User: The target is a DUF2267 domain-containing protein from Streptomyces, possibly a single domain of it: MSATHTAEFEHVIHTANIWLKAVSEALETEDRHLAHRVLRTWLHTLRDRLTVDAAANFAAQLPELLRGVYYDGWVPSSVPVKYDRTAFVNRFAQEAMVSTEAVPRIVPAVTDTVRGRLSPGQLDRAMEQLPHGVRTLFEPAPVSA

The starting antibody Fv is: VH: EVQLVESGGGLVQPKGSLKLSCAASGFTDDDYRQNWVRQAPGKGLEWVARISGLIPSDVTYYADSVKDRFTISRDDSQSMLYLQMNNLKTEDTAMYYCVRGRWAYWGQGTSVTVSS VL: DIQMTQSPASLSASVGETVTITCRASGNIGYRVAWFQQKQGKSPQLLVYNADRLVDGVPSRFSGSGSGTQYSLKINSLQPEDFGSYYCQHGKGRQATFGGGTKLEIK

Folding the sequences together gives this model.
């Protein structure tokens, strides 16, 4: 890299690419643009369901570039956006450009990937702020024996 | 009740072929990831293969030890999972389990013995 | 390829004791860890998934923990039905890998 580039920005881009690779692997795809759209949509749908304070607390856990993605287009005066399952699935599918049938498989896979990139318990703290019915949009039901 | 029942095991000579089947019944959830796991006599568990399809088509994965010899497939209309095993070796001797439901449901296993 | 090193390979303990089984991954596996119990002559049973989530119906004396490359299964106050073999497993990426197993025997 040239001396005119900030090493800090190069690190920020590299960290974001690590996350996109992890998401593309979880989606079983080589399409990094799809991985970006899916991650962006996941971040935005979570952000919009959190209160302002909970959304800010979660954002502090994200790598810097992805924190910028997370905040893009946020309207704090309009949150939490109350969506039901059908509205969630339709919004997610449209914004991520995936089929509505794939959303219930995609969203938990991204949730697991994000959990693996964060420190212990950080994603769970955000998820605990959600009503149970909304949390199940992001996480599958507990496994039963 | 939820059941997974493997079948198709048996005694086969080296370089032979065998096709395992797993019949699923009683599932109310559609789990898109299905696996084969094997266990050699007196040994630990070894993952063999997975069939998955998160974004629309089936995707298959294999352990290095079986790659290019084994083929996993399924027929969702009949709730069947298959493992085609070709060019069998003595080290393939094991109990073979089908597994689904985020690793929660295992069949009873079907025994495969590869011996001269 | 991420390898799982499970320890100990064998463990003797008495009813009522507390035991811990450990798995170490060769790289960060991001909480994608499961723990299984296998009793002699039976299929494996899932106990814990996602490192620390207990399967509904599994006794609360079982617990999972860990992060990064190191994960543990703890069994408080062992019962006679807890003896058998235990396996950790990771599901990071497109593959799965089991640890070598731990045989838990009654002392």
């Amino acid at each position: 890299m040239s001396a005119t580039h900030t090493a800090e920005f190069e690190h920020v881009i590299h960290t974001a690419n690590i996350w996109l690779k992890a998401v593309s692997e979880a989606l079983e795809t080589e399409d990094r643009h799809l991985a970006h759209r899916v991650l962006r949509t996941w971040l935005h749908t979570l952000r919009d369901r959190l209160t302002v304070d909970a959304a800010a607390n979660f954002a502090a856990q994200l790598p810097e570039l992805l924190r910028g993605v997370y905040y893009d287009g946020w309207v704090p005066s309009s949150v939490p956006v109350k969506y039901d399952r059908t509205a969630f699935v339709n919004r997610f599918a449209q914004e991520a450009m995936v089929s509505t049938e794939a959303v219930p498989r995609i969203v938990p896979a991204v949730t697991d990937t994000v959990r693996g990139r964060l420190s212990p318990g950080q994603l769970d703290r955000a998820m605990e702020q959600l009503p149970h019915g909304v949390r199940t949009l992001f996480e599958p039901a507990p496994v039963s024996a | 009740e939820v059941q997974l029942v493997e079948s198709g095991g048996g005694l086969v000579q080296p370089k032979g072929s065998l096709k395992l089947s797993c019949a699923a019944s009683g599932f109310t959830d559609d789990d898109y990831r299905q696996n084969w796991v094997r266990q050699a006599p007196g040994k630990g568990l070894e993952w063999v293969a997975r069939i998955s399809g998160l974004i629309p088509s089936d995707v298959t994965y294999y352990a290095d030890s079986v790659k290019d010899r084994f083929t996993i497939s399924r027929d969702d209309s009949q709730s069947m999972l298959y493992l085609q095993m070709n060019n069998l070796k003595t080290e393939d001797t094991a109990m073979y389990y089908c597994v689904r439901g985020r690793w929660a449901y295992w069949g009873q296993g079907t025994s495969v013995t590869v011996s001269s | 390829d991420i390898q799982m090193t499970q320890s100990p390979a064998s463990l003797s303990a008495s009813v009522g004791e507390t035991v811990t089984i450990t798995c170490r991954a060769s790289g960060n596996i991001g909480y994608r860890v499961a723990w299984f119990q296998q009793k002699q002559g039976k299929s494996p049973q899932l106990l814990v998934y996602n490192a620390d989530r207990l399967v509904d119906g599994v006794p609360s004396r079982f617990s999972g923990s860990g992060s990064g490359t190191q994960y543990s299964l703890k069994i408080n106050s062992l019962q006679p039905e807890d003896f058998g073999s235990y396996y950790c497993q990771h599901g990071k990426g497109r593959q799965a890998t089991f640890g070598g197993g731990t045989k838990l025997e009654i002392k």

Where does it sit?

Expert: It is modelled across a helical surface and the target's C-terminal tail. CDR-H2 lies by Leu27, Glu28, Arg105 and Ile106, CDR-L1 by Thr113 and Arg115, and CDR-H3 and CDR-L2 along the tail, from Glu139 to Ala145. Antibody residues carry H: or L: and are numbered sequentially along each chain; unprefixed residues are the target's. All structures here are computed, as is every verdict on whether a swap strengthens, weakens or maintains binding. Each trial is compared with the template, the best design so far.

User: What does H:Y105V do in CDR-H3?

Expert: Predicted affinity increases, and this becomes the template. The tyrosine only grazes Ser144, whereas valine packs against Val143, joined by H:Val2 and H:Phe27. The smaller side chain seems to let a hydrophobic cluster form around the tail, outweighing lost hydrogen bonds to the tail's backbone.

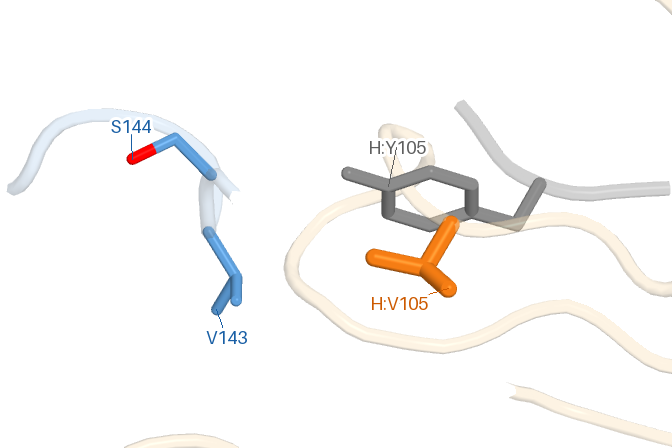
H:Y105V beside Val143 and Ser144, with the old side chain gray, the new one orange and target residues blue. Dashes in these pictures mark polar contacts in a single prediction; the description keeps to bonds found in a majority of the models.

User: And H:G53L, in CDR-H2?

Expert: It is inferior by the score. Leucine keeps glycine's backbone hydrogen bond to Arg105, and H:Arg33 and H:Arg50 even gain salt bridges to Glu28, so the contacts do not explain the decline.

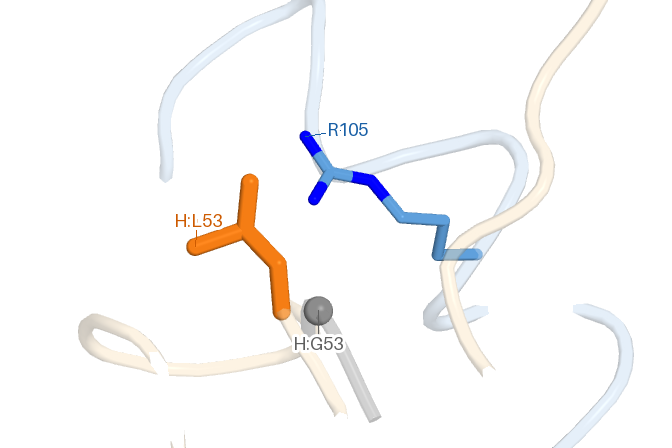
H:G53L with Arg105.

User: What about L:Y49R, in the framework?

Expert: The design is far less likely to bind, by the model, which finds no reliable placement for it. The tyrosine rests against Ala141 and Pro142. A flexible, charged arginine is probably a poor substitute for a ring on that nonpolar stretch.

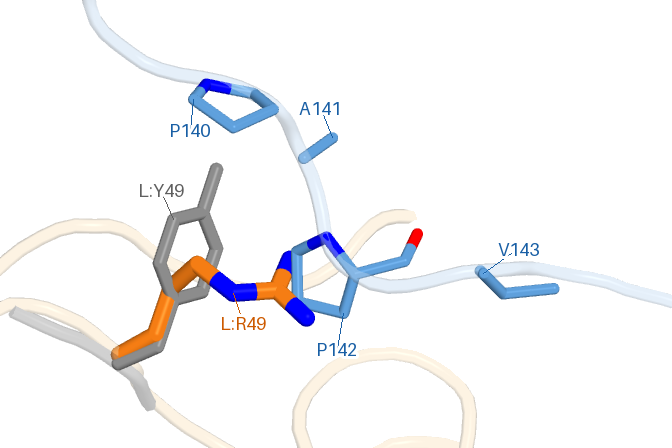
L:Y49R overlaid on the template's pose, with Pro140 through Val143.

User: How does H:G101S/L:R94T fare, in the two CDR3 loops?

Expert: The pair is predicted to be strongly deleterious. H:Gly101 makes a backbone-to-backbone hydrogen bond with Val143, while serine merely brushes the tail, and H:Arg102 loses its packing on Pro140 and Pro142. Neither residue at L:94 makes a lasting contact in this comparison. Suspicion therefore falls on the serine, though the swaps are not separated.

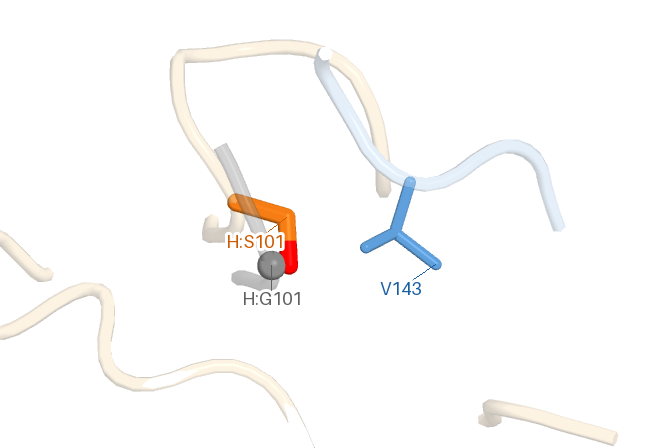
H:G101S with Val143.

User: What happens with H:G53F?

Expert: It is predicted to be neutral, and the template stays. The backbone bond to Arg105 persists, and H:Arg33 gains a salt bridge to Glu28. Since phenylalanine is tolerated, bulk alone seems unlikely to explain the leucine result.

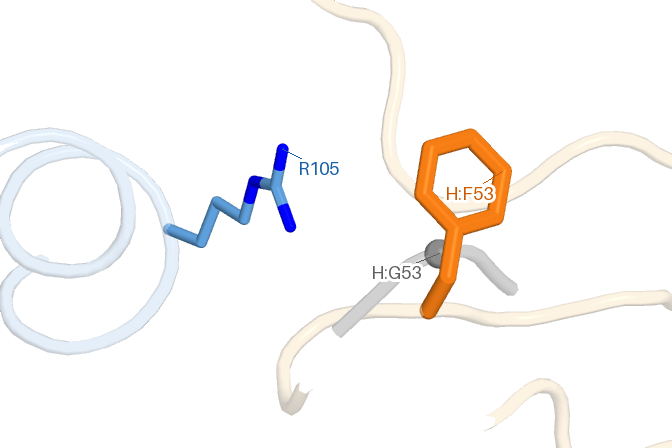
H:G53F with Arg105.

User: And H:G101D?

Expert: Predicted affinity decreases sharply. Aspartate touches Val143 and hydrogen-bonds to its backbone, but glycine's main-chain pairing is gone, and H:Phe27 and H:Val105 lose hold of Val143. Together with the serine variant, this suggests that a side chain here keeps the tail from seating closely.

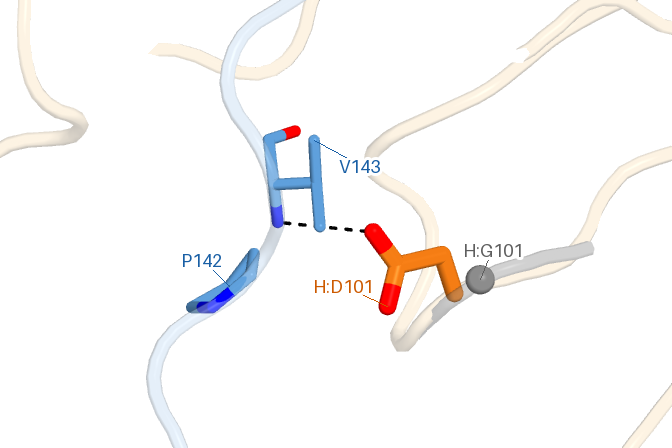
H:G101D with Pro142 and Val143.

User: What comes of H:L54P/H:I55Y, in CDR-H2?

Expert: The result is far inferior by the score. H:Leu54 packs against Leu27, Glu28 and Arg105, and proline keeps none of this. Tyrosine reaches Ala102, where H:Ile55 has no stable contact in this template. Losing the leucine's packing is a plausible cause, but either swap could contribute.

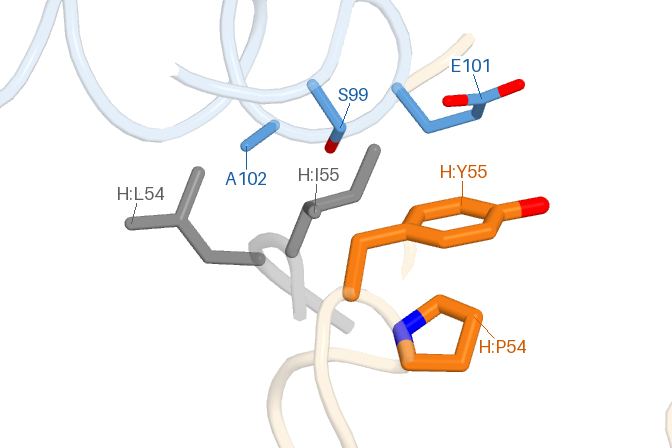
H:L54P/H:I55Y near Ser99, Glu101 and Ala102, with the old binder overlaid on the new pose.

User: What does L:Y31N do in CDR-L1?

Expert: It is predicted to be very harmful. Tyrosine spans Arg115 and Pro120, while the shorter asparagine reaches only Arg115. H:Phe27 also leaves Val143. The ring's broad face probably covers this patch as a small polar group cannot.

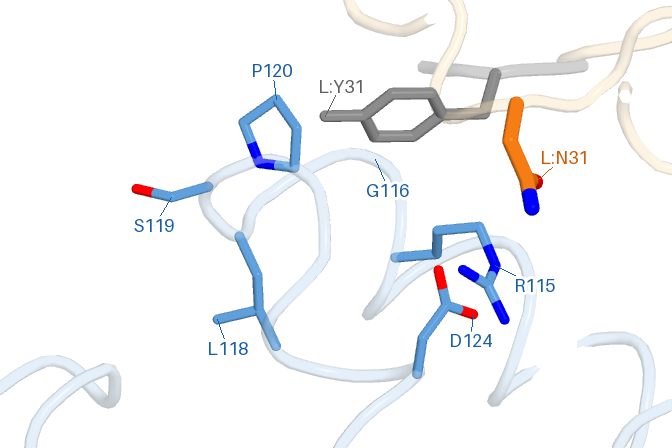
L:Y31N near Arg115, Gly116 and Pro120.

User: And H:R102I, in CDR-H3?

Expert: By the model, this variant is much less likely to bind. Arginine lies along both Pro140 and Pro142, but isoleucine meets only Pro142. Reach may matter more than hydrophobicity here, since arginine's long chain is itself a packing surface.

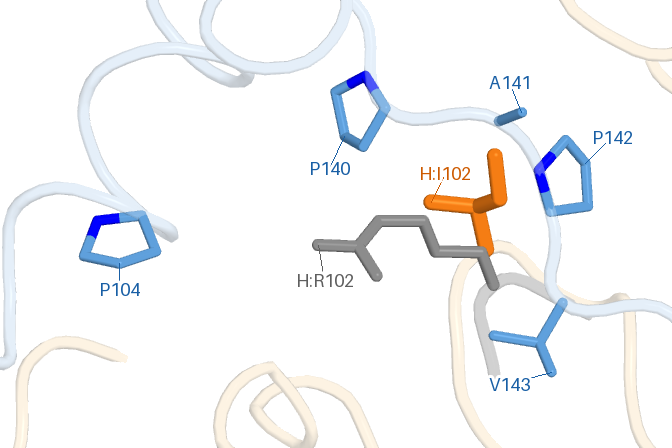
H:R102I with Pro104 and Pro140 through Val143.

User: How about H:L54I/L:Y31R?

Expert: The combination is predicted to be deleterious. Isoleucine keeps leucine's partners and adds Ile106 and a backbone hydrogen bond to Glu28. Arginine at L:31 gives up Arg115 and Pro120 for Gly116, and brings positive charge near Arg115. The contacts point toward the light-chain swap, but this trial alone cannot settle it.

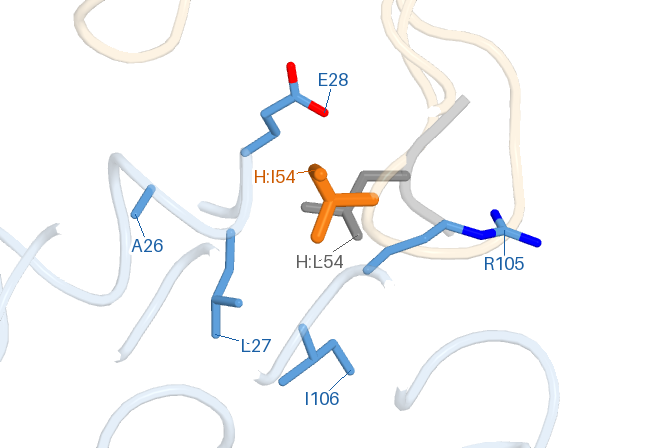
H:L54I with Leu27, Glu28, Arg105 and Ile106.

User: What does H:L54E give?

Expert: A large decrease in predicted affinity. Leucine's packing disappears, and glutamate finds no stable partner. H:Arg33 and H:Arg50 gain salt bridges to Glu28 without rescuing the design. A carboxylate probably fits badly between nonpolar Leu27 and acidic Glu28, even with Arg105 nearby.

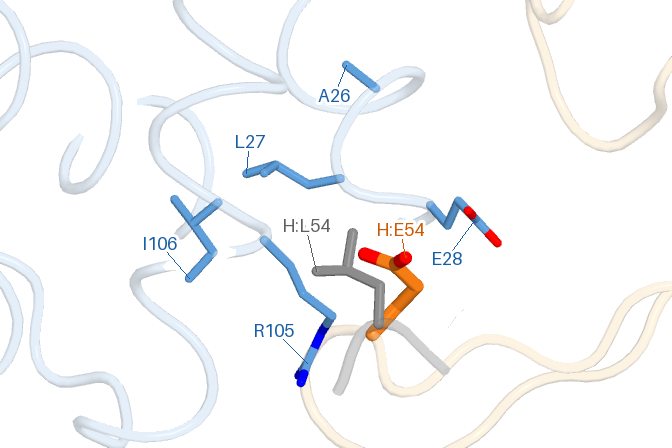
H:L54E with Leu27, Glu28, Arg105 and Ile106.

User: And H:L54I by itself?

Expert: It is predicted to be beneficial and enters the template. Isoleucine again retains Leu27, Glu28 and Arg105 while adding Ile106 and the backbone bond to Glu28, so its branching seems to fit this patch better. This also implicates L:Y31R in the earlier pair's decline.

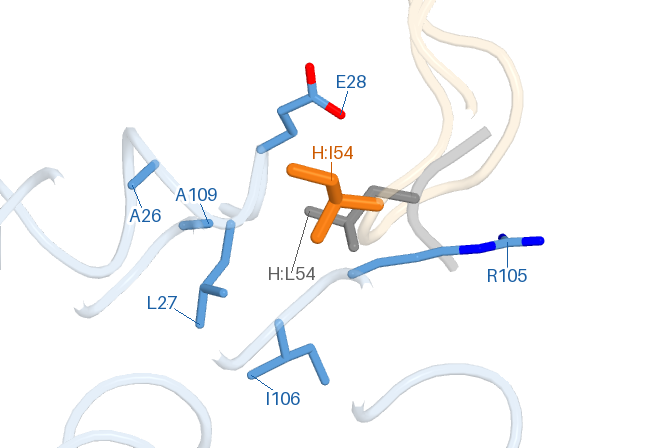
H:L54I alone, with Leu27, Glu28, Arg105 and Ile106.

User: What about H:G53E/L:R32Q, in CDR-H2 and CDR-L1?

Expert: The pair is superior by the score, and both swaps carry forward. Glutamate keeps the backbone bond to Arg105. Glutamine packs on Asp112, replacing arginine's hydrogen bond to that residue's backbone. H:Arg33 gains a salt bridge to Glu28, and backbone hydrogen bonds form from H:Ile54 to Arg105 and from L:Asn50 to Arg115. Less positive charge near these target arginines may help, but neither swap can be credited alone.

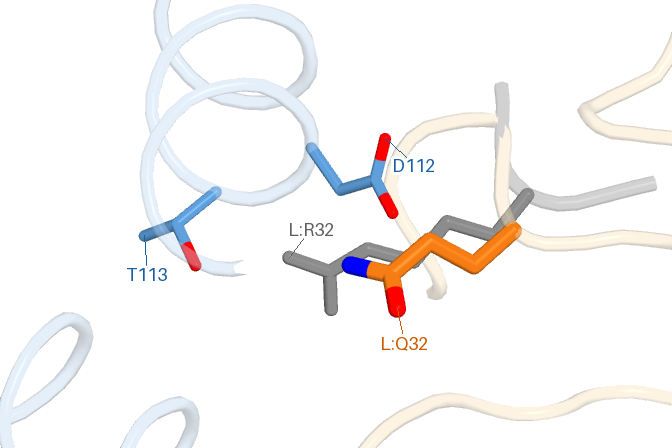
L:R32Q with Asp112 and Thr113.

User: How does L:Y49M fare?

Expert: Predicted affinity decreases. Methionine packs on Pro142 as tyrosine does, and L:Arg53 gains hydrogen bonds to the tail's backbone. However, the H:Arg33 salt bridge, the L:Gln32 packing and the L:Asn50 bond all disappear. A rigid ring may position the tail better than either flexible replacement tried.

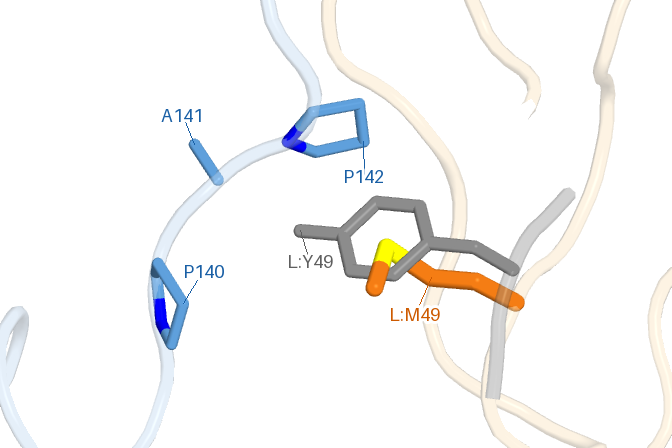
L:Y49M with Pro140, Ala141 and Pro142.

User: And H:R33Y, in CDR-H1?

Expert: The swap is predicted to be harmful. Arginine forms a salt bridge with Glu28, which tyrosine hardly reaches, and the L:Gln32 and L:Asn50 contacts are lost too. An uncharged ring probably cannot replace that charge pairing.

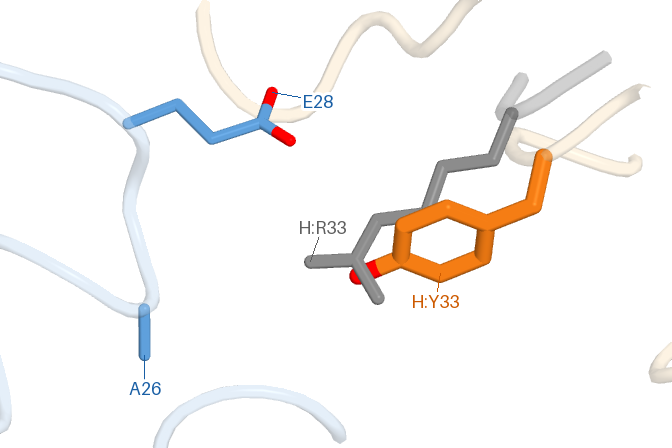
H:R33Y with Ala26 and Glu28.

User: Which design is best overall?

Expert: The one carrying H:G53E/H:L54I/H:Y105V/L:R32Q. It is far superior to the start by the score, and its interface is predicted with confidence. Its sequence is: VH: EVQLVESGGGLVQPKGSLKLSCAASGFTDDDYRQNWVRQAPGKGLEWVARISEIIPSDVTYYADSVKDRFTISRDDSQSMLYLQMNNLKTEDTAMYYCVRGRWAVWGQGTSVTVSS VL: DIQMTQSPASLSASVGETVTITCRASGNIGYQVAWFQQKQGKSPQLLVYNADRLVDGVPSRFSGSGSGTQYSLKINSLQPEDFGSYYCQHGKGRQATFGGGTKLEIK

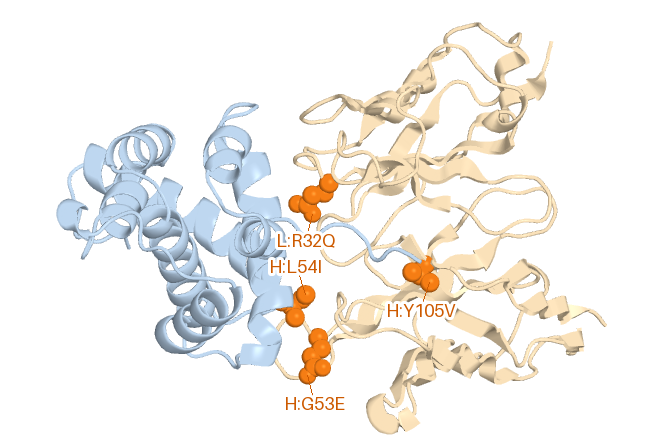
The final complex, with the target pale blue, the binder pale orange and side chains that differ from the start as orange spheres.

User: What does this target want from a binder?

Expert: The predictions favor a close, largely nonpolar fit around the tail. Val143 pairs with the backbone of H:Gly101 and packs against a compact H:Val105, helped by H:Val2 and H:Phe27. The tail's prolines suit a long arginine at H:102 and an aromatic ring at L:49.

On the helical surface, they favor isoleucine at H:54 against Leu27 and Ile106, arginine at H:33 opposite Glu28, and tyrosine at L:31 over Arg115. Glutamate at H:53 and glutamine at L:32 are supported only as a pair.

They disfavor side chains at H:101, a shorter residue at H:102, glutamate at H:54, leucine at H:53, and losing either light-chain tyrosine. Extra salt bridges to Glu28 do not appear to make up for lost hydrophobic packing.